Recognition of a Bacillaceae putative endonuclease by a minibinder

The site on this putative endonuclease from Bacillaceae poses a mixed chemical problem. Arginines and lysines lie among tyrosines, methionines and exposed loop backbone, with acidic groups close by. A binder must pair charges, cover nonpolar surface and satisfy hydrogen bonds within the same small area.

Target sequence: MKDAKHYVYMLQCGDGTFYIGYTPDIERRLTMHEKGKGAKYTRGRGPFRLVYKKAFSTKKEAMQAEYMMKKMGRKEKKALVDGNI

Starting minibinder, 92 residues: MGNLSKKKAAELIELVSIASSPIIMAIENDEAFESAKDDIKLTLLEILEVIAGEKGFKKASKKIEKYASKMDDISKKELKKLAKELIKILNQ

Predicted complex (target, then binder):
């Protein structure tokens, strides 16, 4: 059974900084990042590596997770990456 | 929603809803301001893919293009206006 997905994801940029986003379509969004379609924070900071992805069943849960992850410091973000692989 | 197919109309509603999260985050959270603008711009470009070239959406498309093109230097005041403009798109 297929349900709509709400993805919160984290990219590691070429300079080591982390970017967190929310999208219903992870593949489309990753393609846009690779094509440099973002704004100043990500544009020119490629190559990008997807280092975290989590699907949520509701928009509310995904938006809450995105908010919490954006508030995390670098140490907490790195812990998420290490826990996924 | 004008001449949009049911599928495109549902997608537009979803994308406008998604855009609200990073807009609010940029307005309320200085630490997230620059990264939230990336999310906003990418979502605006996705909205353009749904509405560009569609009858009844020419003015809305131009407004969205303008906001996307100036995202690097956009102010919080302009982001508040963008949020209102996105809601207006749903009423067309």
């Amino acid at each position: 059974m297929k349900d709509a997905k709400h993805y919160v994801y984290m990219l590691q940029c070429g300079d080591g900084t982390f970017y967190i986003g929310y999208t219903p379509d992870i593949e489309r969004r990753l393609t846009m990042h690779e094509k440099g379609k973002g704004a100043k924070y990500t544009r020119g900071r490629g190559p990008f590596r997807l280092v975290y992805k989590k699907a949520f069943s509701t928009k509310k849960e995904a938006m809450q997770a995105e908010y919490m992850m954006k508030k995390m410091g670098r140490k907490e973000k790195k812990a998420l990456v290490d826990g996924n692989i | 929603m004008g001449n949009l197919s049911k599928k495109k109309a549902a997608e537009l509603i979803e994308l406008v809803s998604i855009a609200s999260s990073p807009i609010i985050m940029a307005i309320e959270n200085d630490e997230a301001f620059e990264s939230a603008k990336d999310d906003i711009k990418l979502t605006l470009l996705e909205i353009l893919e749904v509405i560009a070239g569609e009858k009844g959406f020419k003015k809305a498309s131009k407004k969205i293009e303008k906001y996307a093109s100036k995202m690097d230097d956009i102010s919080k005041k302009e982001l508040k206006k963008l949020a209102k403009e996105l809601i207006k798109i749903l009423n067309q």

The structures and outcomes that follow are all predictions, with no affinity measurement behind them. The binder meets the target mainly through helices 1 and 2, with a loop contributing Asp72. Each step mutates the parent, the best design so far, and is judged against it.

1. K41I and L42D change neighbours in helix 2, and the predicted effect is strongly negative. In the parent, Lys41 hydrogen-bonds to the backbone of target Gly38, while Leu42 nestles among target Arg29, Met32, His33, Lys37 and Gly38. The variant has no reliable pose. Burying a carboxylate in place of leucine is probably costly, though the two mutations cannot be separated.

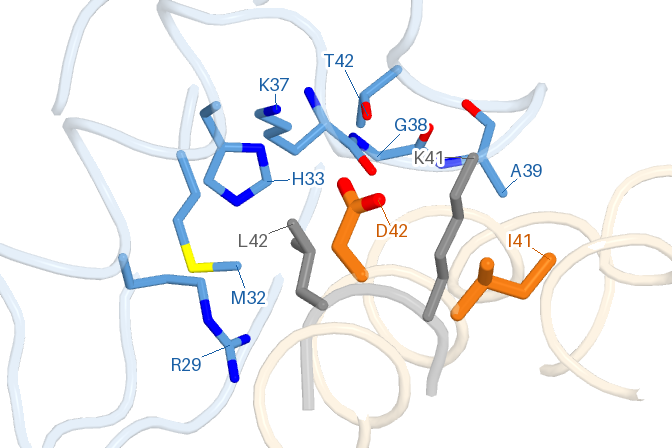
L42D and K41I on the parent's pose near target Met32, His33 and Gly38, with old side chains gray, new ones orange and target residues blue. The close-ups each come from a single predicted structure, whose polar contacts are dashed; the text counts only contacts that most of the models share.

2. E14A in helix 1, with E34K and E49L in helix 2, has a large negative predicted effect. The parent's Glu14 rests on target Pro24 and its Glu34 on target Tyr41, while Glu49 grazes target Arg28. No dependable complex emerges. Removing these acids and adding a lysine may make the binder less suited to a site rich in basic groups.

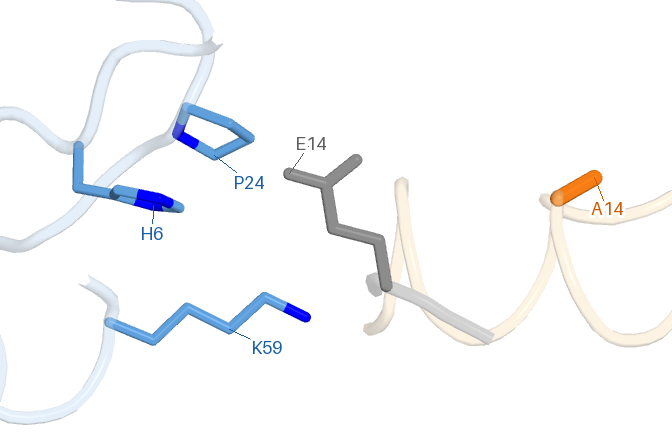
E14A, laid onto the parent's pose, with target His6, Pro24 and Lys59.

3. D39E in helix 2 and D72E in the loop lengthen two acids, with a negative predicted effect. Glu39 keeps its bonds to target Tyr19 and Arg29 and reaches target Gly21 and the Tyr22 backbone, but loses the salt bridge to target Lys70. Glu72 still pairs with target Arg43 but gives up a hydrogen bond to the target's Lys40 backbone. The new contacts apparently do not repay the lost ones.

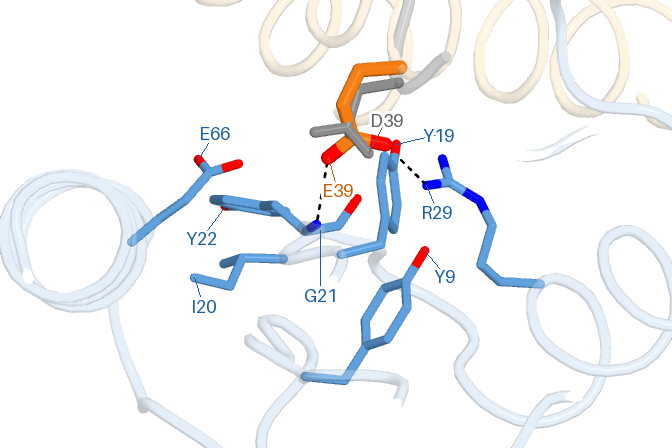
D39E among target Tyr19, Gly21, Tyr22, Arg29 and Glu66.

4. For A36K and E46D, both in helix 2, the predicted effect is strongly negative. Ala36 only brushes target Lys70, and Lys36 puts a like charge beside it. Asp46 retains the glutamate's salt bridges to target Arg28 and Arg29 but leaves target Met32. Elsewhere, binder Glu14 and Met25 slip off target Pro24 and Lys70, respectively. Repulsion and shortened reach could both contribute.

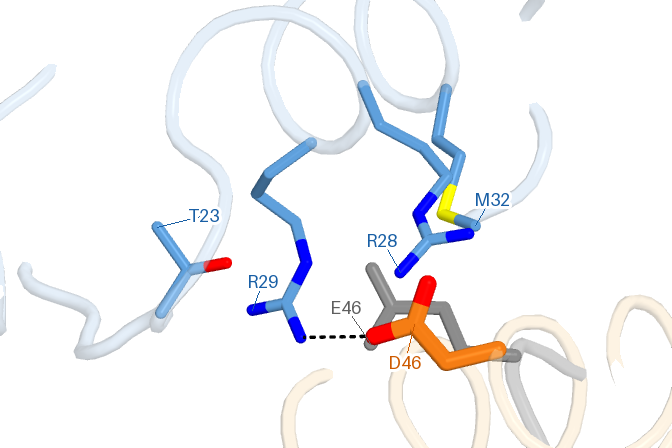
E46D with target Thr23, Arg28, Arg29 and Met32.

5. I18L in helix 1 and L42I in helix 2 exchange isomers, and the predicted effect is negative by a wide margin. The parent's Ile18 lies on target Tyr22 and Pro24, and its Leu42 against target Met32 and His33. The variant cannot be placed with confidence. Since both positions stay hydrophobic, side-chain shape probably matters at one or both.

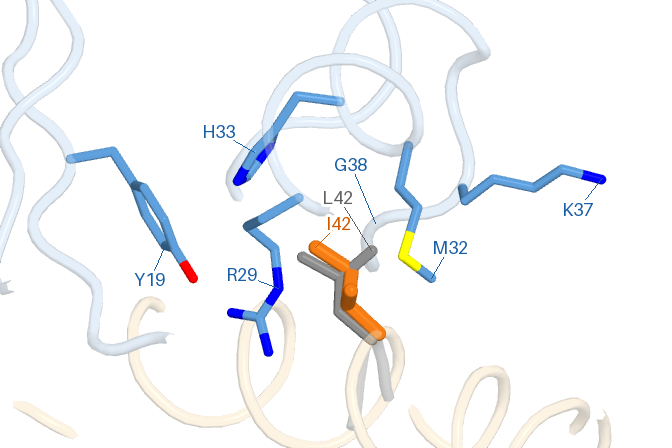
L42I, laid onto the parent's pose, with target Arg29, Met32, His33 and Gly38.

6. I18R and L42S make the same positions polar, giving a large negative predicted effect. Arginine brings charge to the target's Tyr22 and Pro24 surface, and serine is probably too small to fill the leucine's place beside target Met32. Either could account for the lack of a settled pose.

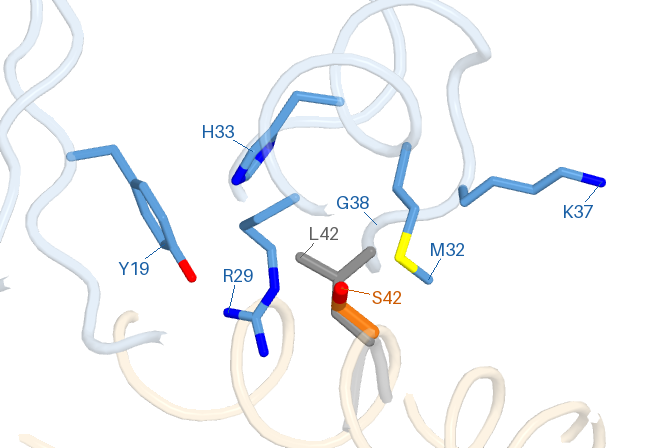
L42S, laid onto the parent's pose, with target Arg29, Met32, His33 and Lys37.

7. E14Q and I18M alter successive turns of helix 1, and the predicted effect is positive. Gln14 keeps the contact with target Pro24, adds target Ala4 and hydrogen-bonds to the backbone of target Lys5. Its amide can donate such a bond, which a carboxylate cannot. Flexible, unbranched Met18 spreads over target Thr23 as well as Tyr22 and Pro24. The credit cannot be divided, and both mutations enter the parent.

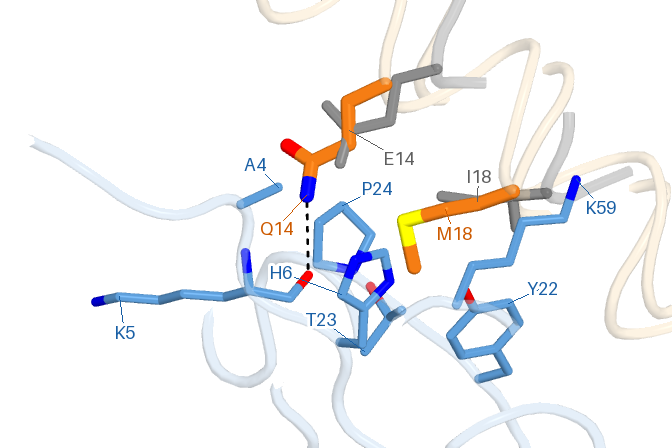
I18M and E14Q with target Ala4, Lys5, Tyr22, Thr23 and Pro24.

8. E46D alone, in helix 2, has a strongly negative predicted effect. Asp46 preserves the salt bridges to target Arg28 and Arg29 and the contact with target Met32, so local contacts do not explain it. Farther away, binder Gln14 leaves target Ala4, and binder Ser21 loses target Tyr22 and its hydrogen bond to target Glu66. The shorter acid may hold its arginines only by shifting the binder.

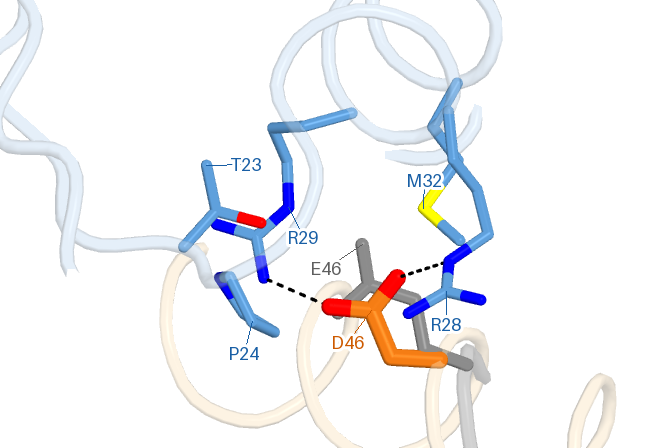
E46D with target Pro24, Arg28, Arg29 and Met32.

9. K41A joins E46D in helix 2, and the predicted effect is heavily negative. Ala41 only skims target Gly38, losing the lysine's backbone hydrogen bond, while Asp46 keeps its arginine partners. Binder Gln14 and Ser21 again part from target Ala4 and Tyr22, and binder Glu11 nears the like charge of target Asp25. E46D alone could account for the result.

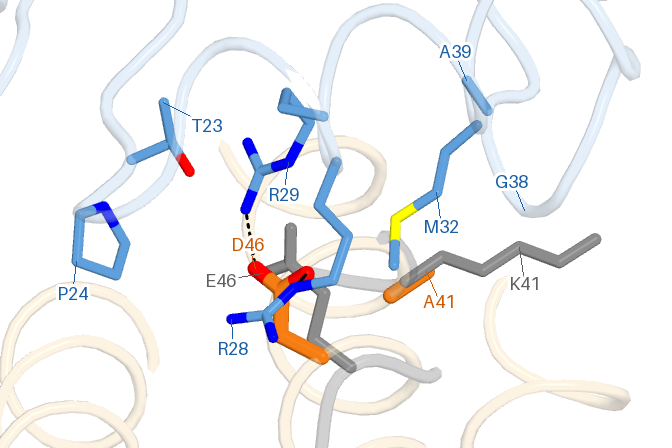
E46D and K41A with target Arg28, Arg29, Met32, Gly38 and Ala39.

10. Pairing E46D with the loop mutation D72E produces a large negative predicted effect. Both acids keep their salt bridges, but Glu72 lacks the hydrogen bond to the backbone of target Lys40, and the helix 1 losses of step 8 recur. Conserving charge appears insufficient when the distance from backbone to carboxylate changes.

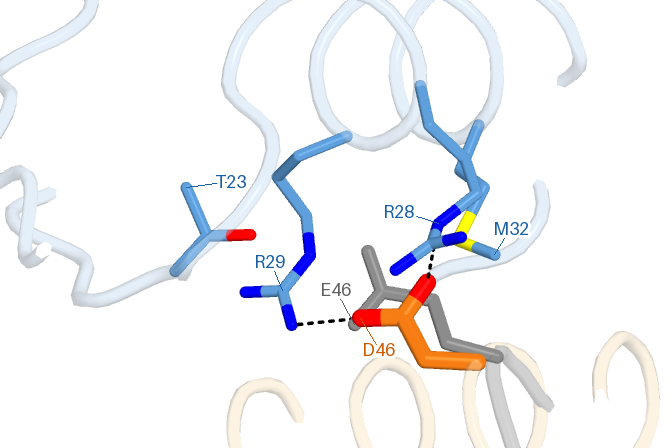
E46D beside target Thr23, Arg28, Arg29 and Met32.

11. K41A is made alone in helix 2, and its predicted effect is strongly negative. Lys41 lies along target Gly38 and Ala39 and bonds to the Gly38 backbone, whereas Ala41 makes only glancing contact with Ala39. In this parent, the lysine's hold on the loop seems to outweigh its repulsion from target Arg43.

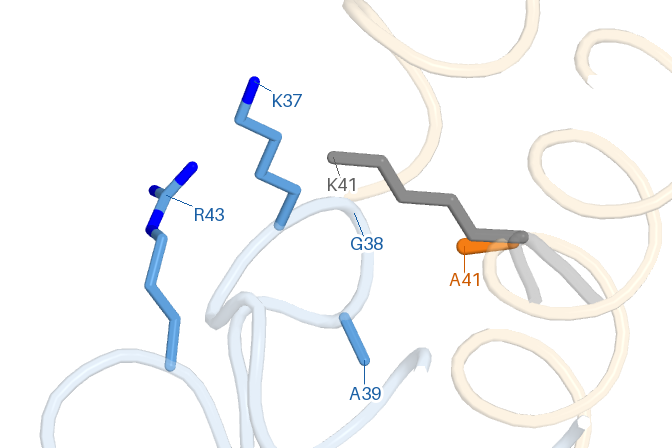
K41A with target Lys37, Gly38, Ala39 and Arg43.

12. L15K in helix 1 accompanies S35V and D38Q in helix 2, with a sharply negative predicted effect. The parent's Leu15 touches target Pro24, and its Ser35 touches target Tyr19 and Tyr41. Its Asp38 hydrogen-bonds to the backbone of target Ala39, Tyr41 and Thr42. The variant has no trustworthy pose. A compact carboxylate suits such a run of backbone NH groups, so D38Q is a plausible but unproven cause.

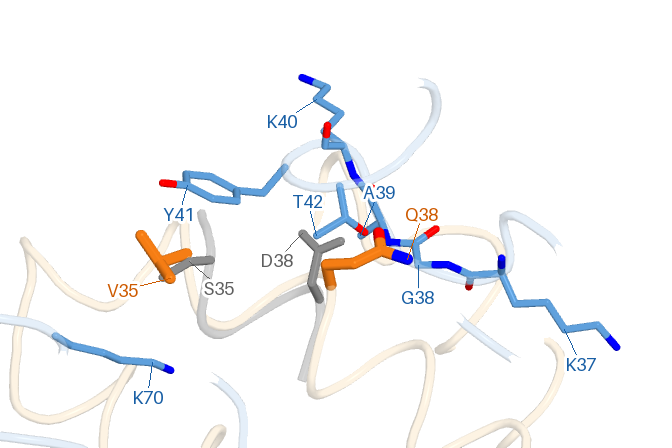
D38Q and S35V, laid onto the parent's pose, with target Ala39, Lys40, Tyr41, Thr42 and Lys70.

13. With S17E and M18I in helix 1 and K41P in helix 2, the predicted effect is strongly negative. The mutations replace Ser17, which hydrogen-bonds to target Lys59, undo the methionine of step 7 and remove the lysine on target Gly38. No pose is well defined. Proline lacks a backbone NH and may distort helix 2, although its share is not isolated.

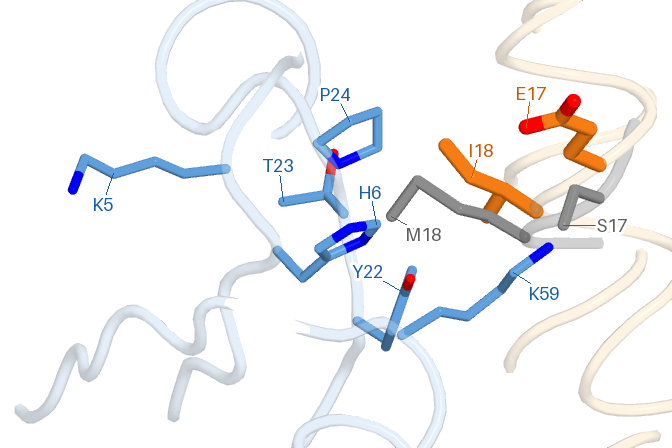
M18I and S17E with target Tyr22, Thr23, Pro24 and Lys59.

14. The single mutation L42G in helix 2 carries a large negative predicted effect. It strips away the side chain lodged among target Arg29, Met32, His33, Lys37 and Gly38, and the model no longer settles on a complex. Leu42 thus appears to be an anchor, though glycine may also weaken the helix.

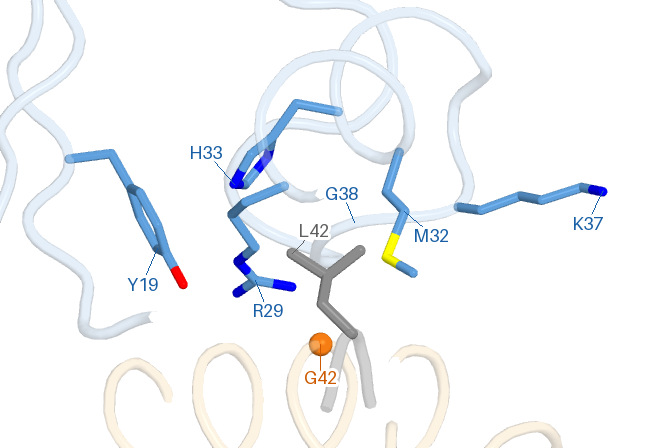
L42G with target Arg29, Met32, His33, Lys37 and Gly38.

15. P22F, E49V and S61L fall in helices 1, 2 and 3, respectively, and their predicted effect is positive. Pro22 has no stable target contact, whereas Phe22 lies against target Tyr22, Met63 and Glu66. Val49 packs against target Arg28, which Glu49 only grazed, and position 61 remains off the interface. Binder Ser21 gains a hydrogen bond to target Lys59, while Gln14 and Met18 lose target Ala4 and Thr23. Added nonpolar coverage and a more regular helix 1 are plausible reasons, but no mutation is isolated. All three pass into the parent.

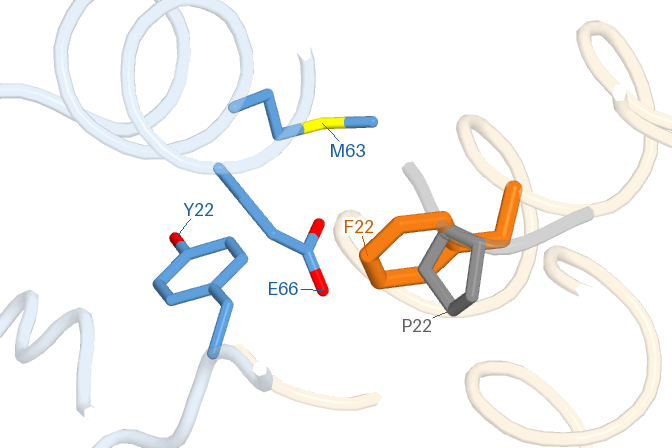
P22F with target Tyr22, Met63 and Glu66.

16. T43R alone, in helix 2, has a strongly negative predicted effect. The parent's Thr43 sits just within reach of target Arg29, and the variant has no reliable pose. A long cation here probably crowds and repels that arginine, which also pairs with binder Glu46.

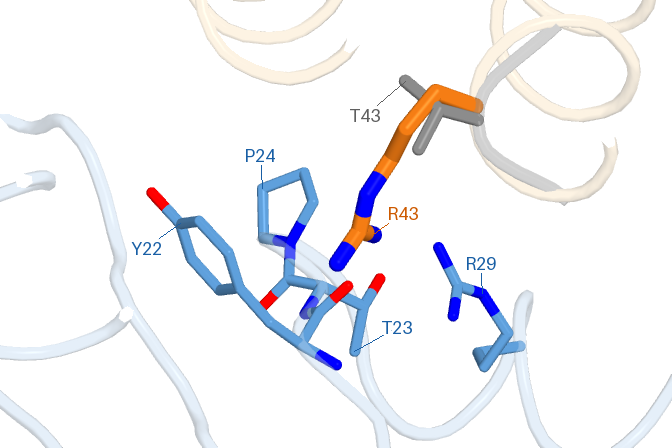
T43R, laid onto the parent's pose, with target Tyr22, Thr23, Pro24 and Arg29.

17. S35K and L42G are combined in helix 2, and the predicted effect is steeply negative. In this parent, Ser35 hydrogen-bonds to target Lys70, and Leu42 contacts target Tyr19, Arg29, His33, Gly38 and Ala39. No convincing complex forms. Lys35 would face a like charge, but step 14 suggests that losing the leucine is enough.

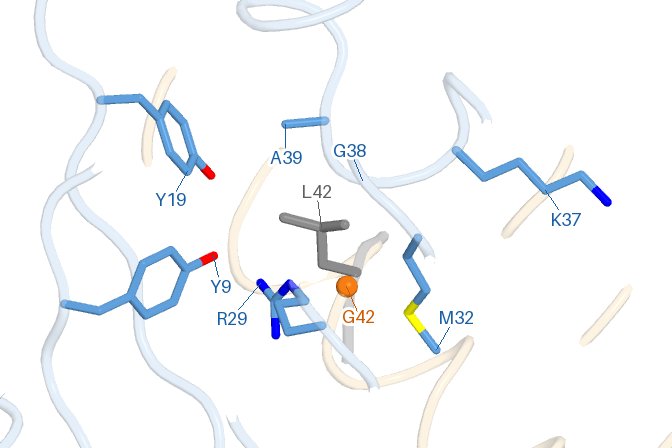
L42G with target Tyr19, Arg29, Met32, Gly38 and Ala39.

18. K41A is made alone in helix 2 of the current parent, and the predicted effect is positive. Here Lys41 touches target Gly38 without the hydrogen bond it had in step 11, yet remains near target Arg43. Ala41 keeps the Gly38 contact and removes the like charge, although binder Asp72 stops packing against target Lys40. The lysine seems worth its repulsion only while it grips the loop. Ala41 is carried forward.

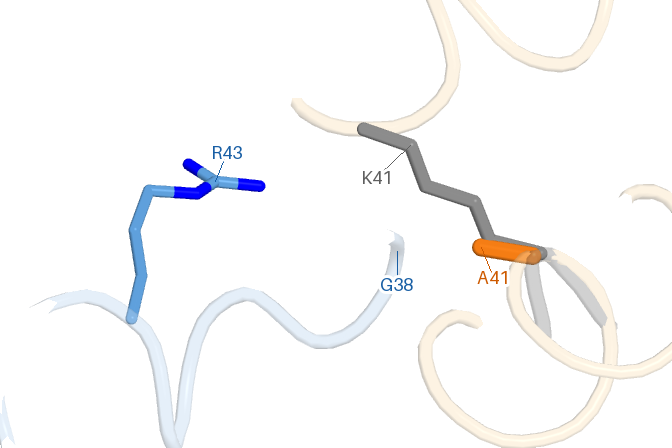
K41A with target Gly38 and Arg43.

19. S17D and M18I in helix 1, together with D39H in helix 2, have a large negative predicted effect. The parent's Ser17 bonds to target Lys59, its Met18 covers target Tyr22 and Pro24, and its Asp39 pairs with target Lys70 despite nearby target Glu66. The variant cannot be confidently positioned. Losing that salt bridge to a bulkier, largely neutral histidine is one possible cause.

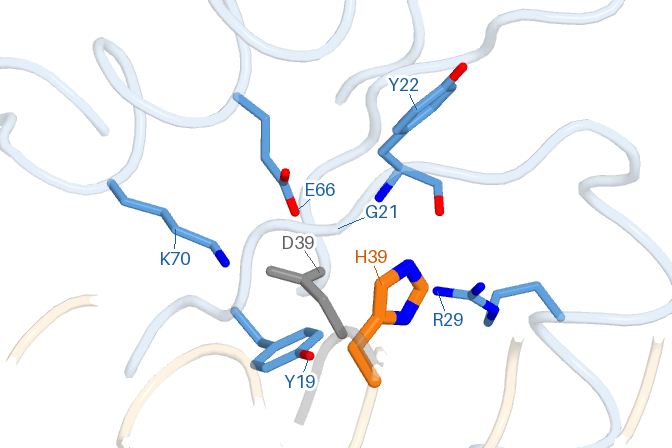
D39H, laid onto the parent's pose, with target Tyr19, Arg29, Glu66 and Lys70.

The best design is that of step 18, carrying E14Q, I18M, P22F, K41A, E49V and S61L. Its interface is modelled with confidence, and its predicted improvement over the start is large.

Final sequence: MGNLSKKKAAELIQLVSMASSFIIMAIENDEAFESAKDDIALTLLEILVVIAGEKGFKKALKKIEKYASKMDDISKKELKKLAKELIKILNQ

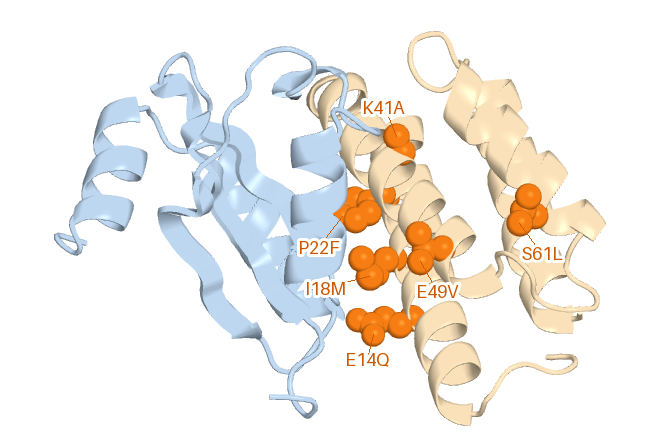
The final complex, with the target pale blue, the binder pale orange and side chains that differ from the start as orange spheres.

The predictions favor a binder with a nonpolar anchor and acids of the right length. On helix 2, the clearest preferences are leucine at 42, against target Arg29, His33 and Gly38, and glutamate rather than aspartate at 46, bridging target Arg28 and Arg29. Aspartates at binder positions 38, 39 and 72 meet the target's loop backbone, Lys70 and Arg43, respectively, though these were changed only alongside other mutations.

On helix 1, the favored set is an amide at 14 for the target's Lys5 backbone, small hydroxyl side chains at 17 and 21 for target Lys59, and methionine at 18 and phenylalanine at 22 around target Tyr22. Binder Val49 adds packing against target Arg28. These preferences also rest on grouped mutations or on contacts alone.

The predictions disfavor emptying position 42, shortening position 46 and placing cations beside the target's basic residues, most clearly at binder position 43. Position 41 depends on context: lysine is favored while it bonds to the target's loop, and alanine once that bond is gone.